Engineer: The binder covers a largely helical surface of a MarR family winged helix-turn-helix transcriptional regulator from Rhodococcus, where leucines and isoleucines lie among histidines and charged side chains.

The target sequence is: MQLLDIHHRLGLEHRTLTRTIDSALRRHGLTHAKFEILDALVSATTAMAIVPLATKLQRHWTTTSSTVERLEAQGLVTRNKNPDNRRQSLVETTARGRAVYSAAQQSLLTLIESP

The starting minibinder, 63 residues long, is: DDFDDDDDDEVAAYLDRFRRSLDANKSVVRILSRRAGPGDRDRVARMRDAVDRQQRAYDEVVA

Co-folded model of the target and the binder:
């Protein structure tokens, strides 16, 4: 099967959806990975350690830790030591992080349906 | 080697990138499906249908 033929069969609708999702998330300083982490933290209602968070997302813990660091630098999450286990950091959303997450959801719904 | 060896490697690389991108898009749509309110259900359904079409097209190509 030729690469040009595969591009024709797969490419246009997929590129449009991918571009739309990426555009909506980027407006809020997010990637797919950042959005997934914010969703998991908002859903959990409690702070989560990195390894349980990575397990929930089916991601490697190093990738999750790196993305959490970037989210923390944006002020969207905080990391604090677990008072019951000082070697473990707990992650939770900030108020800004929850607001950005909600706005990103709304942008996704609006942009995909806008002409 | 014939002309197809380089094409096969390029095809495999493209399909792998497509699959990863498709899986990422599916994850976002799944999140929206869980969180969407009644007023957004039709929009989310259309997004899910688009992802399902892309998955079926991918499956046919790799079959």
């Amino acid at each position: 099967m030729q690469l040009l033929d595969i591009h024709h069969r797969l490419g246009l609708e997929h590129r449009t959806l991918t571009r739309t999702i990426d555009s909506a998330l980027r407006r809020h300083g997010l990637t797919h990975a950042k959005f997934e982490i914010l969703d998991a933290l908002v859903s959990a209602t409690t702070a989560m350690a990195i390894v349980p968070l990575a397990t929930k997302l089916q991601r490697h813990w190093t990738t999750t830790s790196s993305t959490v660091e970037r989210l923390e630098a944006q002020g969207l999450v905080t990391r604090n030591k677990n008072p019951d286990n000082r070697r473990q950091s707990l992650v939770e959303t900030t108020a800004r992080g929850r607001a950005v997450y909600s706005a990103a959801q709304q942008s996704l719904l609006t942009l995909i349906e806008s002409p | 080697d014939d002309f197809d060896d380089d094409d096969d490697d390029e095809v495999a690389a493209y399909l792998d990138r497509f699959r990863r991108s498709l899986d990422a898009n599916k994850s976002v749509v799944r999140i929206l499906s869980r969180r969407a309110g009644p007023g957004d259900r039709d929009r989310v359904a259309r997004m899910r249908d688009a992802v399902d079409r892309q998955q079926r097209a991918y499956d046919e190509v790799v079959a």

How do they fit together?

Analyst: The binder's first helix runs from target L3 and I6, past H14 and I21, to D39. Its second helix returns by way of target I112 and E13. All structures and outcomes here are computed, and none has been checked by experiment.

Engineer: The first candidate makes M47Y and A57R in the second helix. M47 rests on target I112, while A57 only grazes target R9 and L10. What happens?

Analyst: It ranks higher, and both mutations are carried forward. Y47 lies against target L17, I21, L108 and I112 and hydrogen-bonds to the L108 backbone, while R57 forms a salt bridge with target E13. Fuller hydrophobic packing and charge pairing may both contribute.

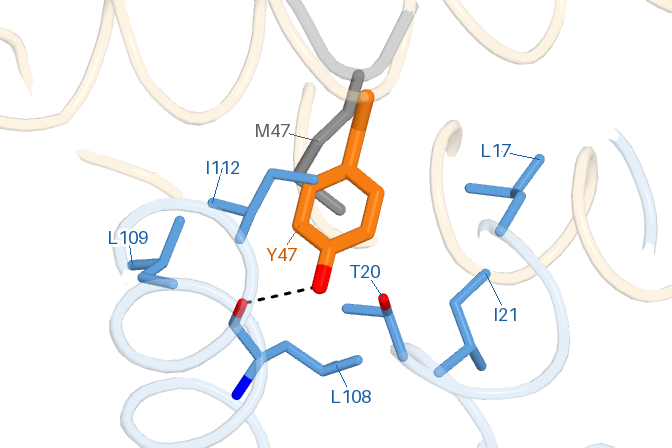
M47Y is shown with the old side chain gray, the new one orange, and target residues including L17, I21, L108 and I112 blue. Dashes in these pictures mark polar contacts in a single prediction; the text follows the consensus of the predictions, so the two can differ.

Engineer: What about L22N and I31S in the first helix? L22 brushes target H14, and I31 sits against target F35, E36 and D39.

Analyst: Predicted binding is essentially unchanged, so neither is kept. S31 still meets F35 and hydrogen-bonds to target D39 and Y101, but binder R35 loses its salt bridge to D39. The gains and losses may cancel.

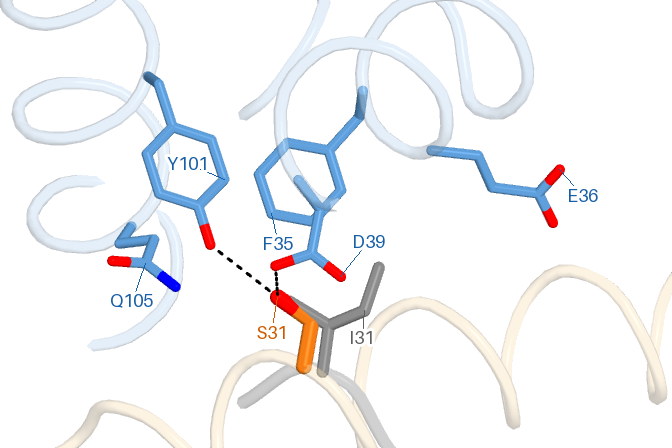
I31S is shown beside target F35, E36, D39 and Y101.

Engineer: Next come V11I, V28N and L32V, all in the first helix. V11 touches target L3, V28 nestles among target I21, H32, F35 and L108, and L32 meets target Q105 and L108.

Analyst: This candidate ranks far lower and is dropped. I11 adds target Q2 and I6, and V32 trades Q105 for target L109. N28 hydrogen-bonds to H32 but leaves I21 and F35. A polar amide in a mostly hydrophobic pocket is a plausible cost, though its effect is not isolated.

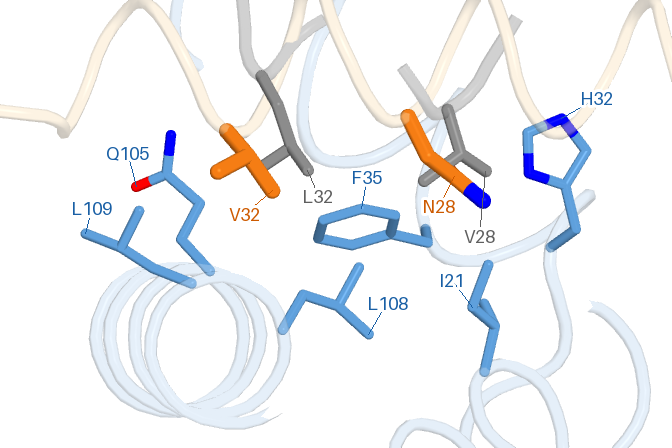
V28N and L32V appear with target I21, H32, F35, L108 and L109.

Engineer: How do Y14S, N25L and A50F fare? In the first helix, Y14 leans on target H7, and N25 hydrogen-bonds to target T18 and H32 while touching I21. In the second, A50 meets target L17.

Analyst: Predicted binding is greatly reduced, and they are discarded. The binder cannot be placed reliably, so there are no new contacts to interpret. Removing an aromatic ring, losing hydrogen bonds or crowding a small site could each be responsible.

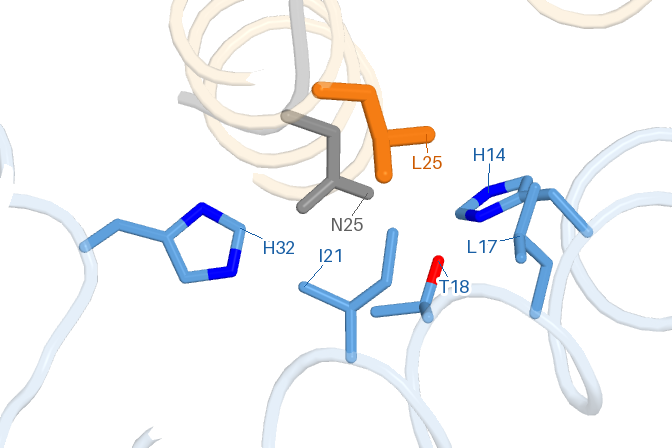
N25L is shown near target T18, I21 and H32.

Engineer: Another candidate combines V11I with R43I and A50S in the second helix. V11 contacts target L3 and A50 target L17. R43 lies along target L109 and I112 and forms a salt bridge with E113.

Analyst: Together they are predicted to strengthen binding, and all three join the best design so far. I11 covers target Q2, L3 and I6, I43 retains only L109, and S50 hydrogen-bonds to target E13. Binder E60 also pairs with target R9. The added contacts seem to outweigh those lost, but no single mutation can take the credit.

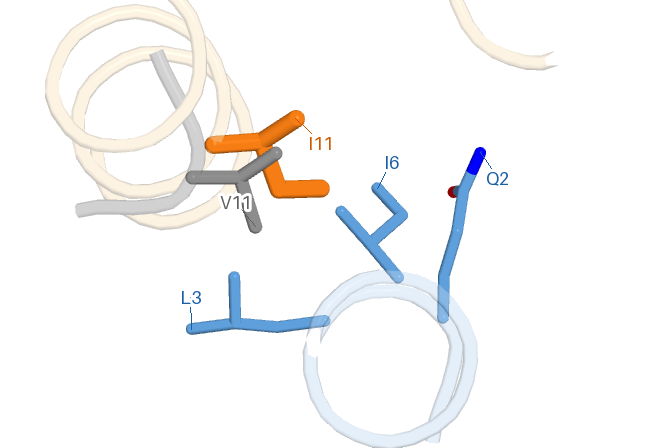
V11I is shown against target Q2, L3 and I6.

Engineer: What follows from L22V and D40P? L22 skims target H14, and D40, in the loop between the helices, rests on target L109.

Analyst: The candidate is predicted to bind much worse and is set aside. Both positions keep their contacts, yet binder Q54, R57 and E60 lose polar links to target H14, E13 and R9, respectively. Proline may constrain the loop and shift the second helix, but the local contacts do not explain the drop.

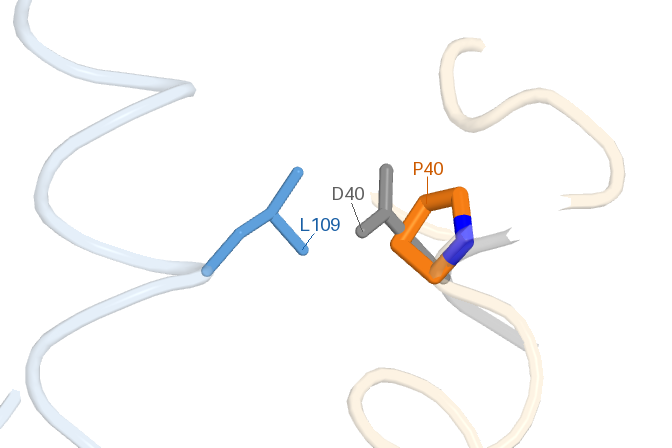
D40P appears next to target L109.

Engineer: And L15A with V61M? L15, in the first helix, is at the fringe of target I6 and L10, while V61, near the end of the second, presses on both.

Analyst: That pair ranks lower and is not kept. M61 holds the same partners, but A15 has no stable contact, and binder I11 leaves target L3. Perhaps the leucine supports the packing at this end of the binder.

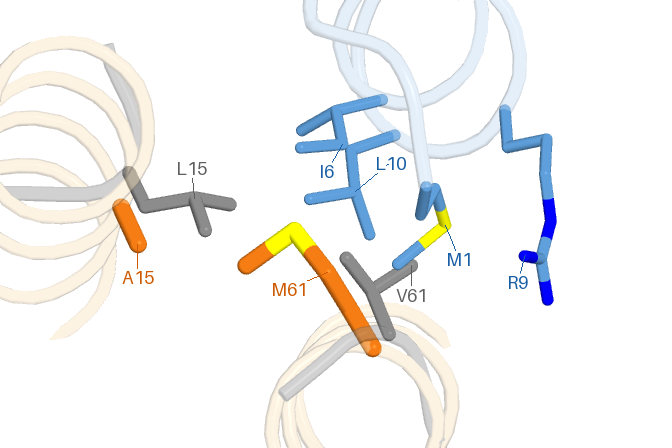
V61M and L15A are shown with target M1, I6, R9 and L10.

Engineer: F18Y and L32Y put tyrosines in the first helix. F18 lies on target L10 and H14, and L32 on target L108 and L109. What is the result?

Analyst: They are predicted to weaken binding sharply, so both are left out. Y18 adds a hydrogen bond to the L10 backbone, and Y32 reaches target I112. However, binder I43, R46 and Y47 lose contact with target L109, I112 and I21, respectively. The bulkier Y32 may be displacing its neighbours, although Y18 could contribute.

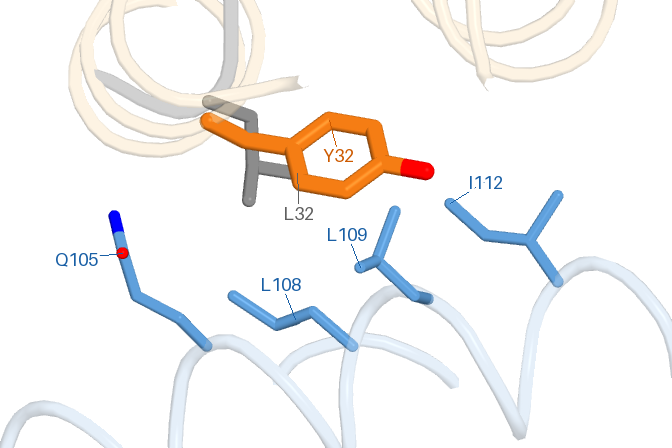
L32Y is shown among target Q105, L108, L109 and I112.

Engineer: Consider E60W and V61I, near the binder's C terminus. E60 has the salt bridge to target R9, and V61 contacts target I6 and L10.

Analyst: The ranking is about level, and the best design so far stands. W60 only grazes R9, while I61 extends to target M1 and R9. Either the salt bridge matters little or the extra packing makes up for it.

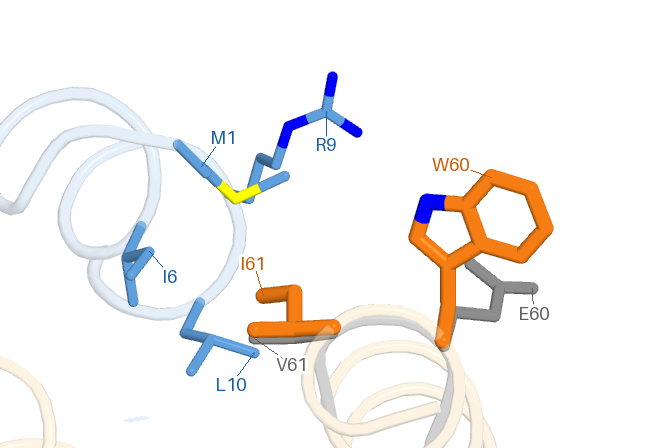
V61I and E60W appear with target M1, I6, R9 and L10.

Engineer: What about A24R, N25K and R57E? Midway along the first helix, A24 touches target H32 and N25 hydrogen-bonds to target T18 and H32. R57 pairs with target E13.

Analyst: These are predicted to diminish binding and are not adopted. R24 stays on H32, adding a backbone hydrogen bond, and K25 bonds to target H14 and T18. Binder V28 loses target H32 and F35, and E57 gives up the salt bridge. Disturbed packing and an acid placed near E13 are both likely costs.

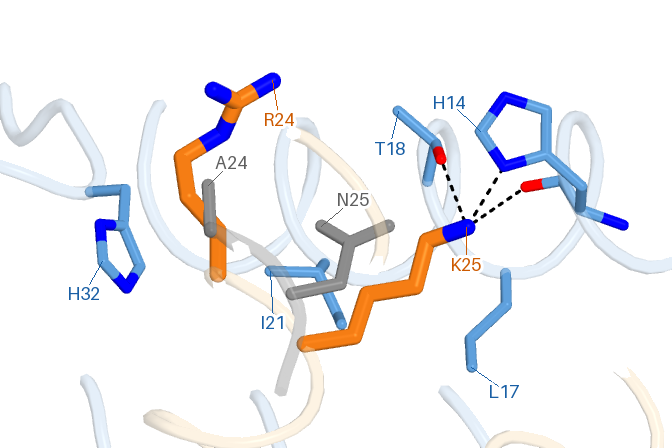
N25K and A24R are shown near target H14, T18, I21 and H32.

Engineer: Next are S21A, L32I and Q54D. S21 and Q54 hydrogen-bond to target H14 from different helices, with Q54 also touching target E13. L32 sits on target L108 and L109.

Analyst: Predicted binding is reduced, so none stays. I32 keeps the same partners, but neither A21 nor D54 hydrogen-bonds to H14, and binder S50 loses its bond to E13. The thinner polar network probably explains the decline.

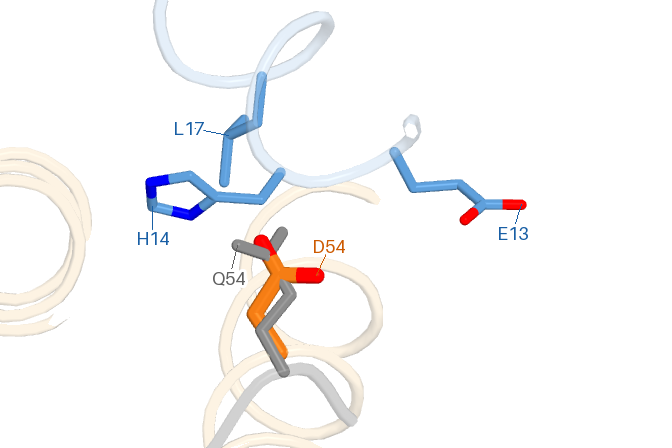
Q54D is shown beside target E13, H14 and L17.

Engineer: How about A24I, R35M and R46N? A24 meets target H32. R35, late in the first helix, hydrogen-bonds to target Y101 and lies along Q105. R46, in the second, touches target I112 and bonds to the E113 backbone.

Analyst: The candidate ranks lower and is passed over. I24 remains on H32, M35 keeps only Q105, and N46 moves to target S114. Binder N25 also loses its bond to H32, and binder V28 leaves target F35. The arginines' reach may matter, or a larger residue at 24 may unsettle its neighbours.

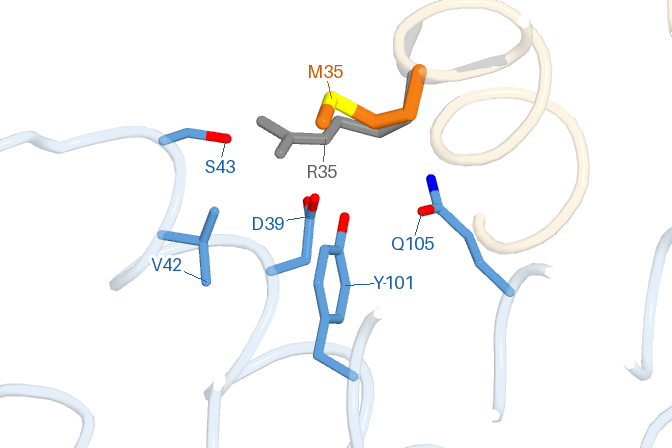
R35M appears with target D39, S43, Y101 and Q105.

Engineer: Take R34H with Y47Q. R34, in the first helix, forms a salt bridge with target D39, and Y47 spans target L17, I21, L108 and I112.

Analyst: This version is predicted to bind worse and goes no further. H34 makes no lasting contact, and Q47 retains only I112. Histidine is shorter than arginine and mostly neutral, while glutamine lacks a broad ring, so both plausibly cost something.

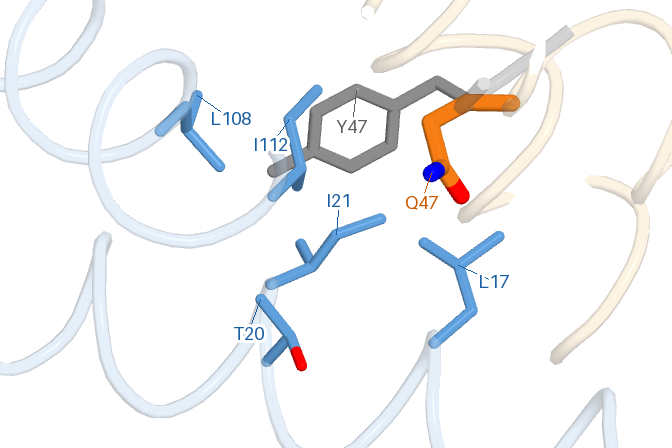
Y47Q is shown among target L17, I21, L108 and I112.

Engineer: What do V51M and R53E do in the second helix? V51 has marginal contact with target L17, and R53 pairs with target E13.

Analyst: They are predicted to weaken binding and are dropped. M51 gains no real hold on L17, and E53 hardly meets E13. Replacing an attraction with like charges is the likelier cause.

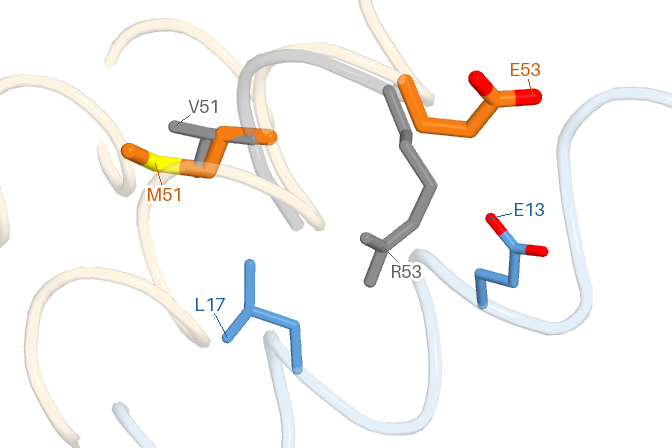
R53E and V51M are shown with target E13 and L17.

Engineer: Another candidate has E10A, D40A and Y47M. E10, early in the first helix, brushes target L3, and D40 touches target L109. Y47 covers the target's hydrophobic patch and bonds to its L108 backbone.

Analyst: It ranks lower, leaving the best design so far in place. The alanines preserve their positions' contacts, but M47 reaches only target I21 and I112, and binder L32 leaves L109. Poorer coverage of the patch is a reasonable explanation.

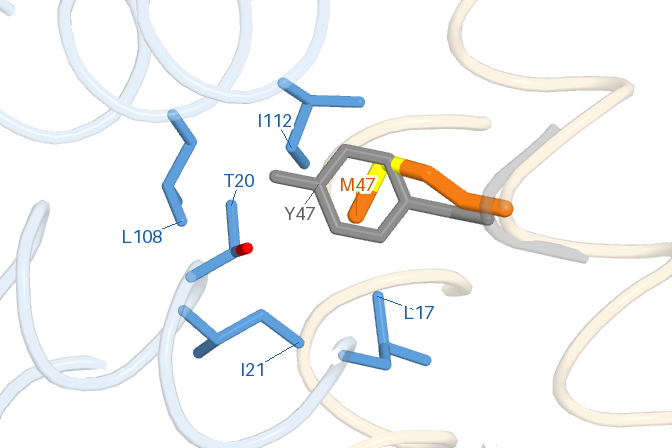
Y47M appears against target L17, I21, L108 and I112.

Engineer: What if F18Y comes with S50A? F18 rests on target L10 and H14, and S50 hydrogen-bonds to target E13.

Analyst: Predicted binding is reduced, and neither is retained. Y18 keeps the same partners and A50 returns to target L17, while binder R57 and E60 lose their salt bridges. The serine may help organize the charges around E13, but its effect cannot be separated from the tyrosine's.

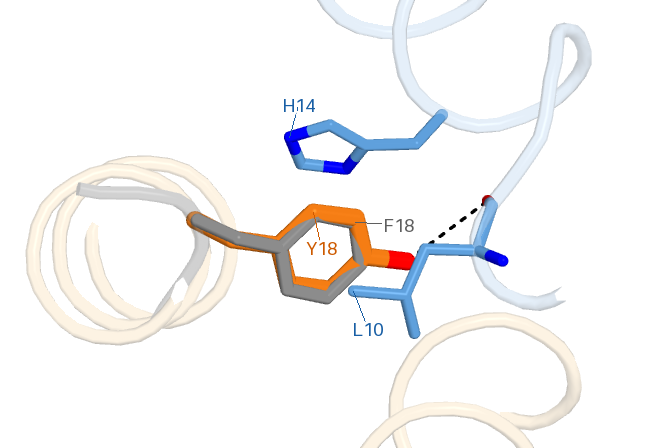
F18Y is shown beside target L10 and H14.

Engineer: And D40S with Y58F? D40 meets target L109 from the loop, and Y58, in the second helix, skims target L10.

Analyst: Predicted binding is about the same, so they are not carried forward. The contacts also persist, suggesting that neither the aspartate's charge nor the tyrosine's hydroxyl adds much.

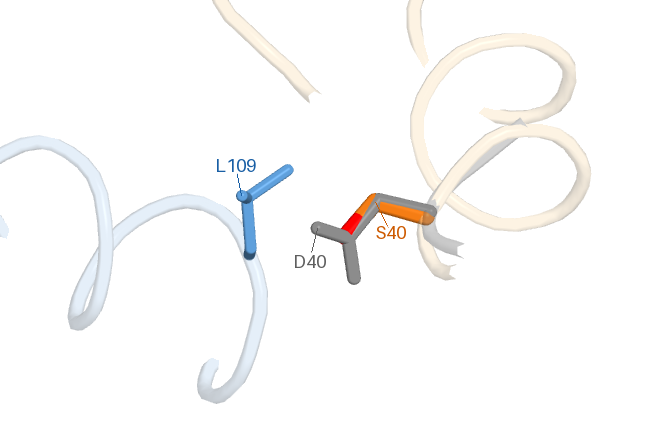
D40S is shown next to target L109.

Engineer: Which design is best overall?

Analyst: The one carrying V11I, R43I, M47Y, A50S and A57R. It ranks far higher than the start, and its interface is predicted with confidence.

Its sequence is: DDFDDDDDDEIAAYLDRFRRSLDANKSVVRILSRRAGPGDRDIVARYRDSVDRQQRRYDEVVA

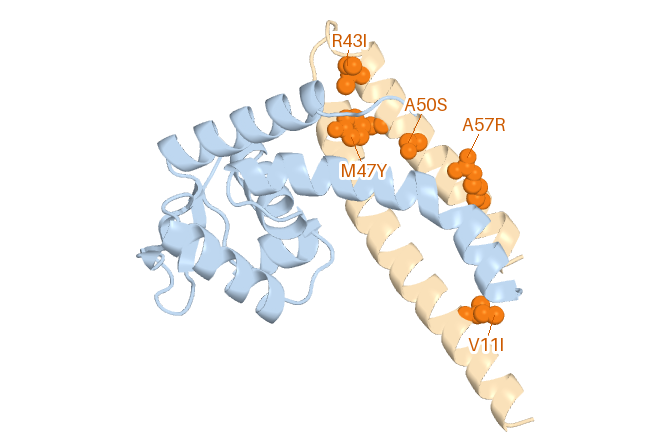
The whole final complex shows the target in pale blue and the binder in pale orange, with side chains that differ from the start as orange spheres.

Engineer: What does this target want from a binder?

Analyst: Because the mutations came in groups, the role of each position is an inference. The predictions favor hydrophobic coverage of target L17, I21, F35, L108 and I112, with a broad tyrosine at binder position 47 and compact aliphatic side chains at 28 and 32. Binder I11, Y14, F18 and V61 extend the packing along the target's N-terminal helix.

They also favor hydrogen bonds from binder S21, N25 and Q54 to the target's H14, T18 and H32 region. Target E13 suits a small hydroxyl at binder position 50 and arginines at 53 and 57, while binder R34 and R35 reach target D39 and Y101.

The predictions argue against acids near target E13, polar amides at binder positions 28 and 47, tyrosine at 18 or 32, bulk at 24 and proline at 40. Above all, they favor side chains that add contacts while leaving their neighbours' packing and hydrogen bonds in place.